Scientist: The target is a calcium-binding protein from a Chloroflexota bacterium, possibly just one domain of it, and the binder is a nanobody.

Target sequence: MDETRLKSLLGEAIAHCYDEEDEFWAIFSALVGRVSYPLQVRIEGEEAILVGMDGAASAPEVGVMARVQRGTEEVVVLLDNVEVVTGDPGSLAWLEVYRYWRGGGR

Starting nanobody: QVQLQESGGGVVGPGGSLRLACAFSGRTLRYFALAWFRQTPGEERDFVAAISPDGDETSYGDFVEGRFTITRDNAKNTVNLQMNFLKPEDTADYYCAAIPDFGDRNDVRYWGQGTQVTVSS

In silico complex, binder last:
Amino acid sequence: MDETRLKSLLGEAIAHCYDEEDEFWAIFSALVGRVSYPLQVRIEGEEAILVGMDGAASAPEVGVMARVQRGTEEVVVLLDNVEVVTGDPGSLAWLEVYRYWRGGGR
Amino acid sequence: QVQLQESGGGVVGPGGSLRLACAFSGRTLRYFALAWFRQTPGEERDFVAAISPDGDETSYGDFVEGRFTITRDNAKNTVNLQMNFLKPEDTADYYCAAIPDFGDRNDVRYWGQGTQVTVSS
């Protein structure tokens, strides 16, 4: 994704935020509202399906926790450890915004 | 830290009305959906109502049957539940809740302490 667009999407999401905790929940809201689930992903090299995010398990000090389906079982894993295999451009853009913000980008 | 405090519970006769309020402190819940649940002893919490972060979408449990109305005021950091035409089966502890994803109403991040509603003659 073009860096100018990346920063524009991030700026849009956090426009009304005053601290990192507000930013976290604003970005979480974008991840649950603007990503088109499900997505094909990999966890530690194994194929799985990203079906959503887990708000109760997520926190600024932990990170976003993702809901992933492996076969018939749903597990909750740190989104940082989820590798996306395929997805629509809009969904991939928002996941990249999260990783950029998570790594200190602003 | 986020704290949710309910008020407005009490005792009312059948057919009566109550208005529950929930005030939030610690930080804004602007990006959260807000909701009410209820629970009787020994049972799981039942979904009552939810309202989206912007207030433009609401959802109600089937048993509500148009009798309750959820509203929020982001400037005052509150959510309210207007309950009309109360029945004895509405007797329960009522909890407010903050939900990061309006689309997953059981994924509650913060719970209130609860307020008792009793409907009896």
């Amino acid at each position: 994704m073009d860096e100018t667009r990346l920063k524009s999407l991030l700026g849009e999401a956090i426009a009304h935020c005053y601290d990192e905790e507000d930013e976290f929940w604003a970005i979480f809201s974008a991840l649950v509202g603007r990503v088109s689930y499900p997505l094909q992903v990999r966890i530690e090299g194994e194929e799985a399906i990203l079906v959503g995010m887990d708000g109760a398990a997520s926190a600024p000090e932990v990170g976003v926790m993702a809901r992933v389906q492996r076969g018939t079982e749903e597990v909750v894993v740190l989104l940082d450890n989820v590798e996306v295999v395929t997805g629509d451009p809009g969904s991939l853009a928002w996941l990249e915004v999260y990783r950029y913000w998570r790594g200190g980008g602003r | 830290q986020v704290q949710l405090q309910e008020s407005g519970g009490g005792v009312v006769g059948p057919g009566g009305s109550l208005r529950l309020a929930c005030a939030f402190s610690g930080r804004t819940l602007r990006y959260f959906a807000l909701a009410w649940f209820r629970q009787t002893p020994g049972e799981e919490r039942d979904f009552v109502a939810a309202i989206s972060p912007d207030g433009d979408e609401t959802s109600y449990g089937d048993f509500v049957e148009g009798r309750f109305t959820i509203t929020r005021d982001n400037a005052k950091n509150t959510v309210n539940l207007q309950m009309n035409f109360l029945k004895p089966e509405d007797t329960a502890d009522y909890y407010c809740a903050a939900i990061p994803d309006f689309g997953d109403r059981n994924d509650v991040r913060y719970w209130g302490q609860g307020t008792q509603v009793t409907v009896s003659s």

Where is the site?

Colleague: It spans the target's helical residues A13, E21, D22, W25, A26, F28, S29, V32, G55 and A56, and loop residues H16 to Y18, D54, S58 and A59. The nanobody meets it with CDR1 and CDR3, numbered sequentially along the chain. All structures and binding effects here are predictions, not experimental findings.

Scientist: What happens with T28V in CDR1 and D101P in CDR3 together?

Colleague: Computed binding goes down sharply. In the parent sequence, T28 grazes the target's D22 and D101 rests against the target's V32. The variant has no reliable pose. Proline may distort CDR3, but the two effects can't be separated.

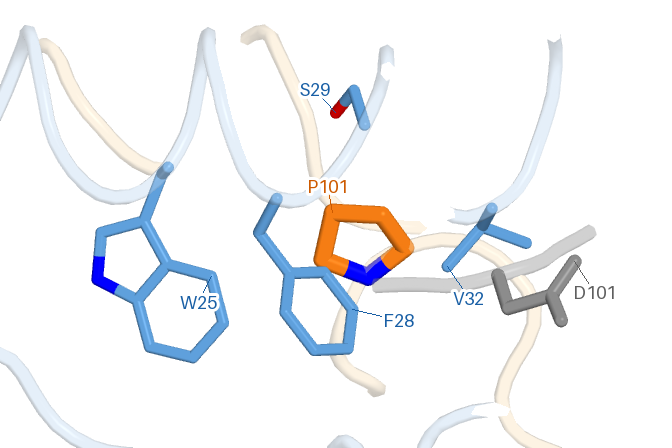
D101P near the target's W25, F28, S29 and V32, with the old side chain gray, the new one orange and target residues blue. Throughout, dashed lines are the polar contacts of just the one model drawn; the text follows the consensus of the predictions, so the two can differ.

Scientist: And Y110K, in CDR3?

Colleague: Computed binding goes down steeply, with no dependable pose. Y110 only brushes the target's E21, so its contacts don't explain the loss. Perhaps the ring supports the loop's shape.

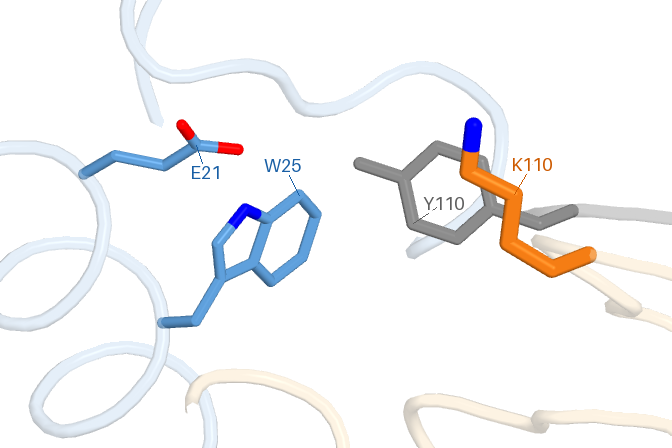
Y110K beside the target's E21 and W25.

Scientist: What about T28M?

Colleague: Computed binding goes up. Where threonine hardly reaches the target's D22, methionine packs against E21 and W25, and its backbone hydrogen-bonds to D22. The longer, flexible side chain probably covers more of the tryptophan. The binder's R27 also gains packing on Y18, and its R109 a hydrogen bond to G55's backbone. This variant becomes the parent sequence.

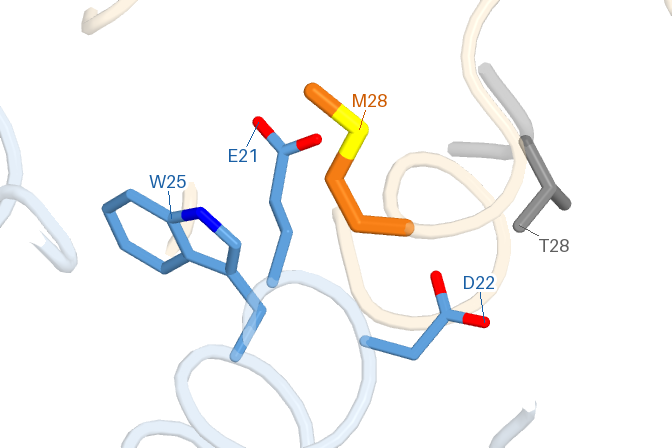
T28M with the target's E21, D22 and W25, the old binder overlaid on the new pose.

Scientist: How does P100V fare in CDR3?

Colleague: Computed binding goes down a long way. P100 nestles against the target's W25, F28 and G55, whereas the valine variant has no convincing pose. Both residues are nonpolar, so proline's ring shape or backbone restraint likely matters.

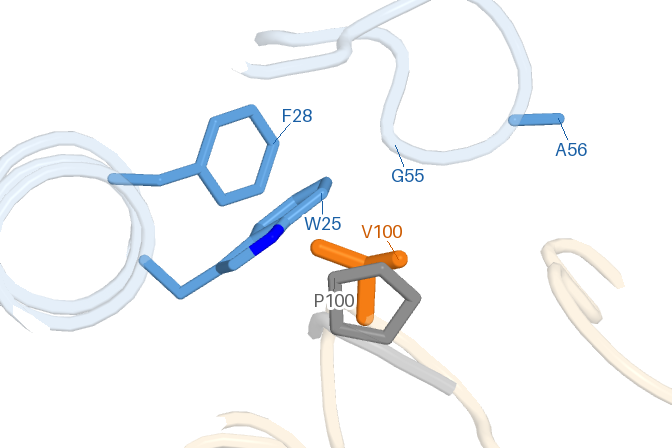
P100V among the target's W25, F28, G55 and A56.

Scientist: Suppose D101Y is combined with R109K, both in CDR3?

Colleague: Down goes computed binding, by a wide margin. In the parent sequence, D101 touches the target's V32, while R109 packs on A56 and hydrogen-bonds to the backbone of G55 and S58. No trustworthy pose remains, and this pair alone can't show which substitution is responsible.

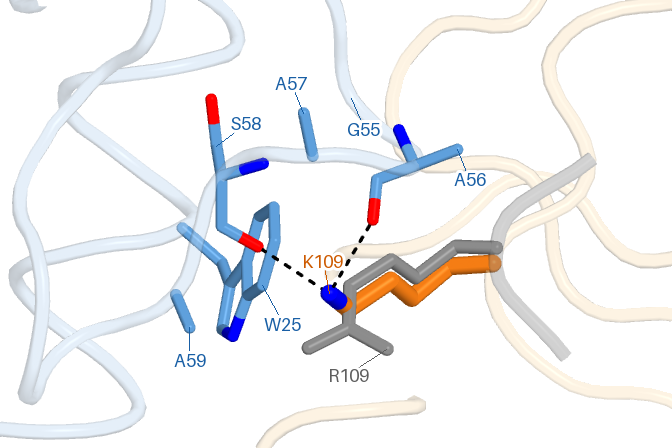
R109K near the target's W25 and G55 through A59.

Scientist: And R109K by itself?

Colleague: With that, computed binding goes up, and K109 is carried forward. Lysine keeps the target contacts at A56 and S58, trades the backbone hydrogen bond at G55 for one at A56, and adds packing on W25. Its slimmer tip may fit better between the ring and those backbone oxygens. This also implicates D101Y in the previous loss.

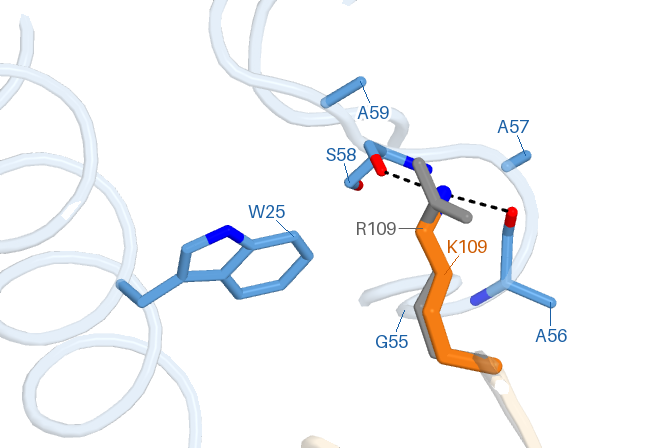
R109K alongside the target's W25, G55, A56, A57, S58 and A59.

Scientist: What does the neighboring V108P do?

Colleague: Computed binding goes down. Either residue only skims the target's A56, but the binder's D107 loses its packing on G55. Proline may bend the backbone enough to displace that neighbor, so V108 stays.

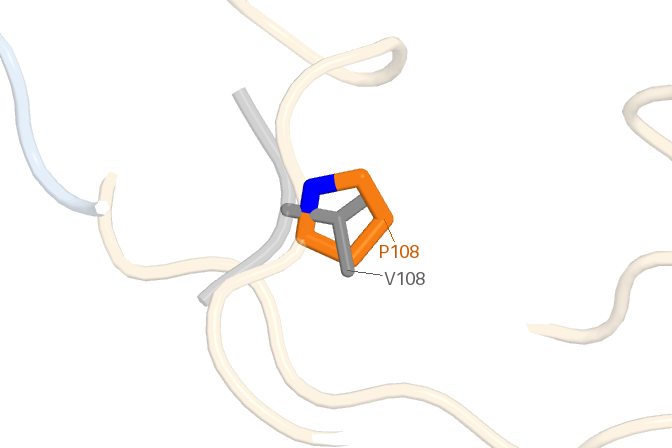
V108P, with no target residue near enough to draw.

Scientist: How about D104Y with D107K, in CDR3?

Colleague: Computed binding goes down heavily. Y104 merely packs on the target's R67, where D104 forms a salt bridge. K107 replaces a like-charge encounter with the target's D54 by a salt bridge and packs on A56, but loses D107's packing on G55 and hydrogen bonds to the G55 and A56 backbone. Those losses may outweigh the charge pairing, though neither substitution is isolated.

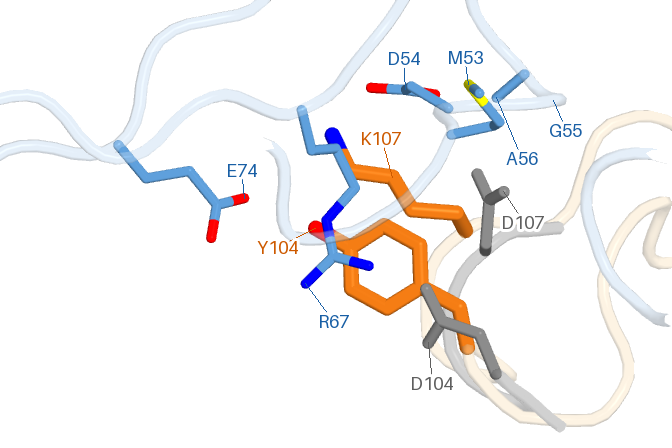
D107K and D104Y with the target's M53, D54, G55, A56, R67 and E74.

Scientist: And M28T together with F32M, in CDR1?

Colleague: The pair sends computed binding far down. T28 still packs on the target's E21 and W25, but the backbone hydrogen bond to D22 disappears. M32 contacts W25, as F32 does. The missing bond and a looser fit around the tryptophan could both contribute.

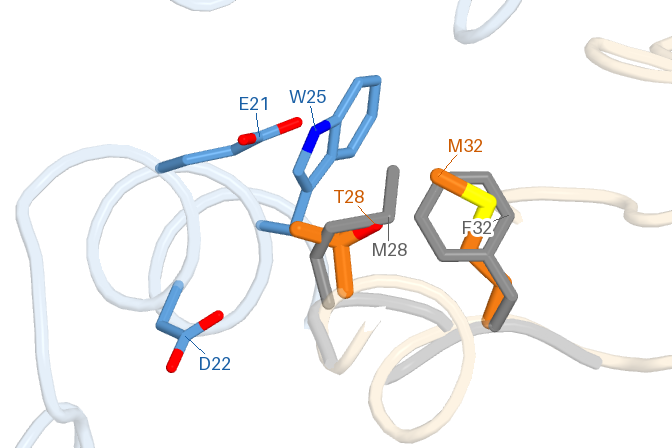
M28T and F32M around the target's E21, D22 and W25.

Scientist: What comes of D104A with D107N?

Colleague: Computed binding goes up, making this the parent sequence. A104 gives up the salt bridge to the target's R67 and makes no lasting contact. N107 retains the backbone hydrogen bonds to G55 and A56, shifts its packing from G55 to A56, and hydrogen-bonds to D54. A neutral amide plausibly relieves repulsion while keeping aspartate's shape, but the gain belongs to the pair.

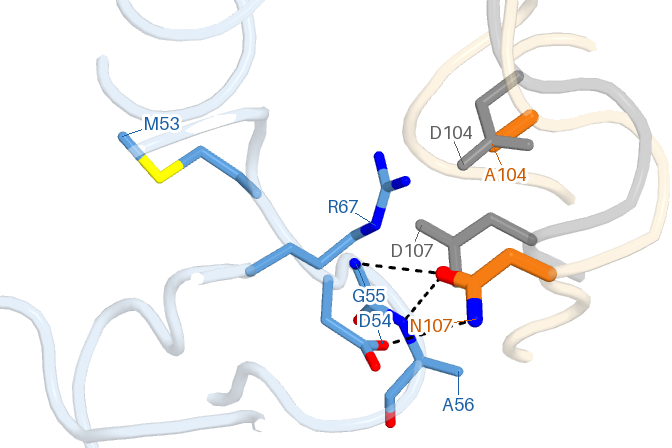
D107N and D104A with the target's M53, D54, G55, A56 and R67.

Scientist: What about Y31M in CDR1?

Colleague: Computed binding goes down markedly. Y31 lies against the target's C17, W25, A26 and S29. With methionine the nanobody adopts a different pose, in which M31 packs on D22, W25 and A26, makes a backbone hydrogen bond to S29, and loses C17. The broad ring seems to help set the nanobody's orientation.

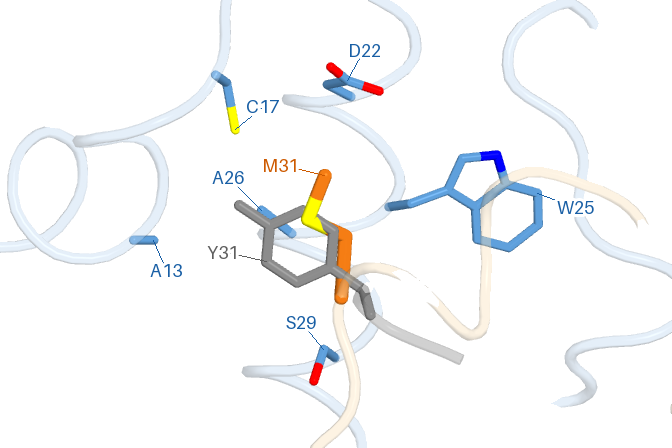
Y31M amid the target's A13, C17, D22, W25, A26 and S29.

Scientist: And F32V?

Colleague: For that variant, computed binding goes far down and no credible pose emerges. The binder's F32 packs against the target's W25, and short, branched valine probably can't fill the same space.

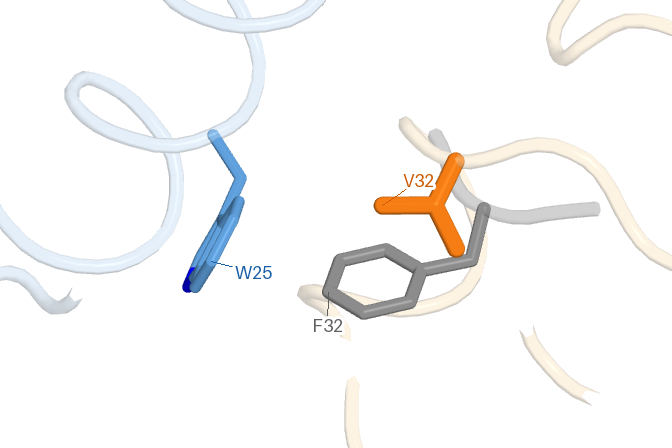
F32V next to the target's W25.

Scientist: How does R27L, in CDR1, compare?

Colleague: It takes computed binding down sharply, leaving the pose uncertain. R27 hydrogen-bonds to the backbone of the target's H16, packs on Y18 and forms a salt bridge with D22. Leucine could offer packing, but neither the charge nor the side-chain hydrogen bonding that this acidic edge appears to need.

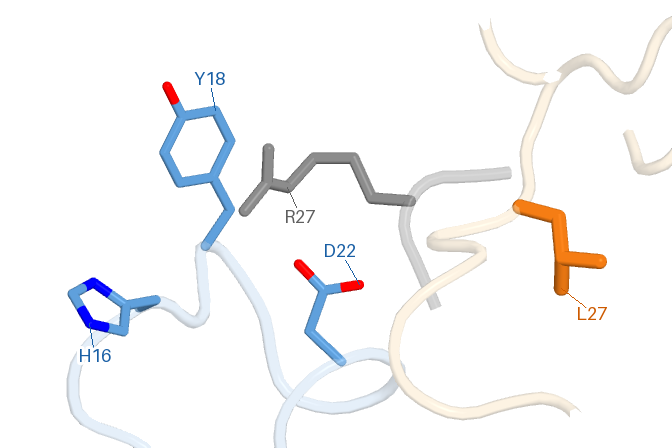
R27L with the target's H16, Y18 and D22, the variant overlaid on the earlier design's pose.

Scientist: What happens with F32N?

Colleague: Computed binding goes down greatly, again without a settled pose. A small polar amide is presumably a poor replacement for phenylalanine's nonpolar face against the target's W25.

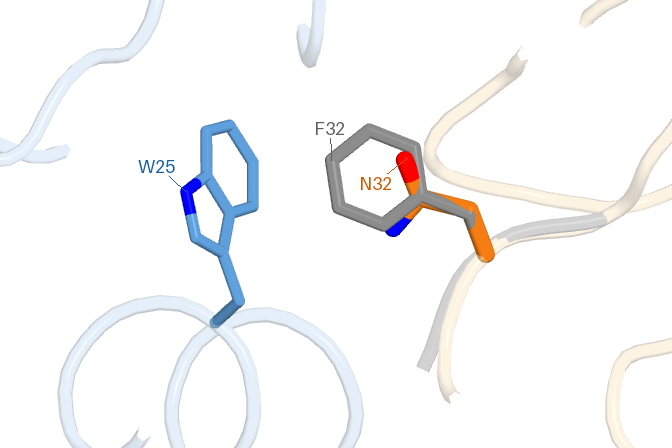
F32N by the target's W25, the variant overlaid on the earlier design's pose.

Scientist: And P100Y?

Colleague: Computed binding goes down steeply here, and no pose is reliable. Tyrosine might crowd the spot that proline occupies against the target's W25, F28 and G55. Since the smaller valine also loses heavily, proline's particular geometry is the likelier common explanation.

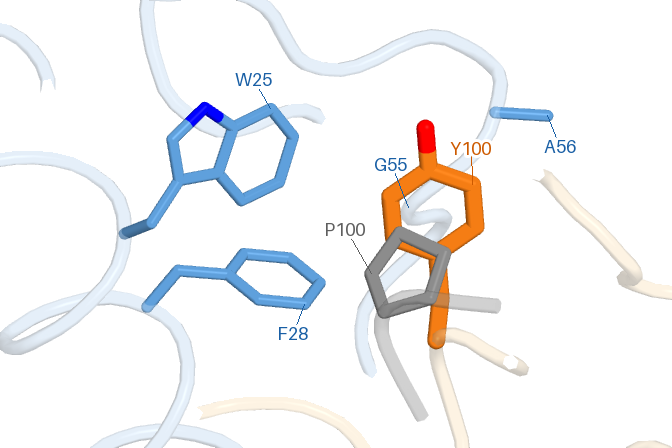
P100Y near the target's W25, F28, G55 and A56.

Scientist: What does F32M do on its own?

Colleague: Computed binding goes down, though less than with valine or asparagine. Methionine still packs on the target's W25. Its nonpolar length probably replaces part of the ring's contribution, without the flat, rigid face. F32 stays.

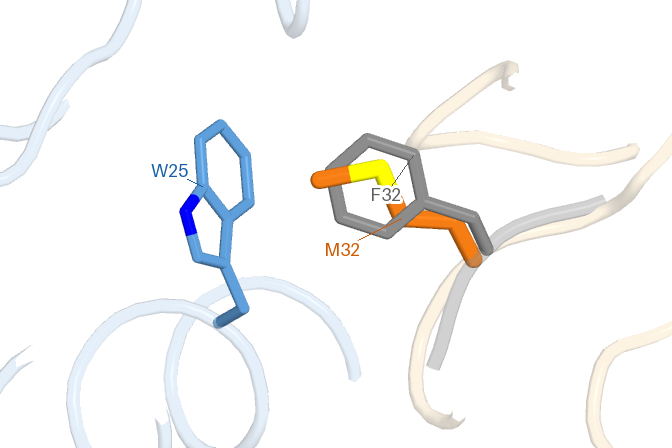
F32M beside the target's W25.

Scientist: Which design is best overall?

Colleague: The one carrying T28M, D104A, D107N and R109K. Its computed binding is far above the starting nanobody's, and its interface is confidently predicted.

Final sequence: QVQLQESGGGVVGPGGSLRLACAFSGRMLRYFALAWFRQTPGEERDFVAAISPDGDETSYGDFVEGRFTITRDNAKNTVNLQMNFLKPEDTADYYCAAIPDFGARNNVKYWGQGTQVTVSS

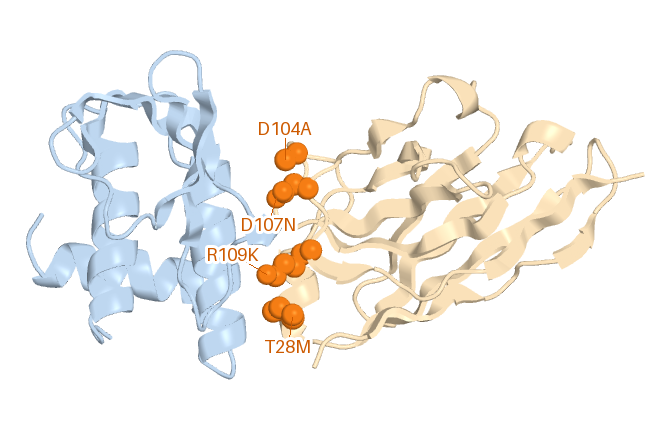
The whole final complex, with the target pale blue, the binder pale orange and side chains that differ from the start as orange spheres.

Scientist: So what does this target want from a binder?

Colleague: The predictions favor close packing around the target's W25: from the binder, a long nonpolar M28, aromatic rings at 31 and 32, proline at 100 and lysine at 109. Around that core, they favor the binder's positively charged R27 toward the target's D22, and hydrogen bonds from N107 and K109 to the target's backbone at G55, A56 and S58. Neutral asparagine appears to suit the spot beside the target's D54, at least when paired with A104, and the salt bridge to R67 is dispensable in that combination.

They disfavor replacing the binder's R27, Y31, F32 or P100, putting proline at 108, or putting lysine at 110, even though those last two positions hardly touch the target. D101 is best retained, since both variants that change it lose predicted binding. A new salt bridge is no guarantee of improvement, especially when backbone hydrogen bonds are lost along the way.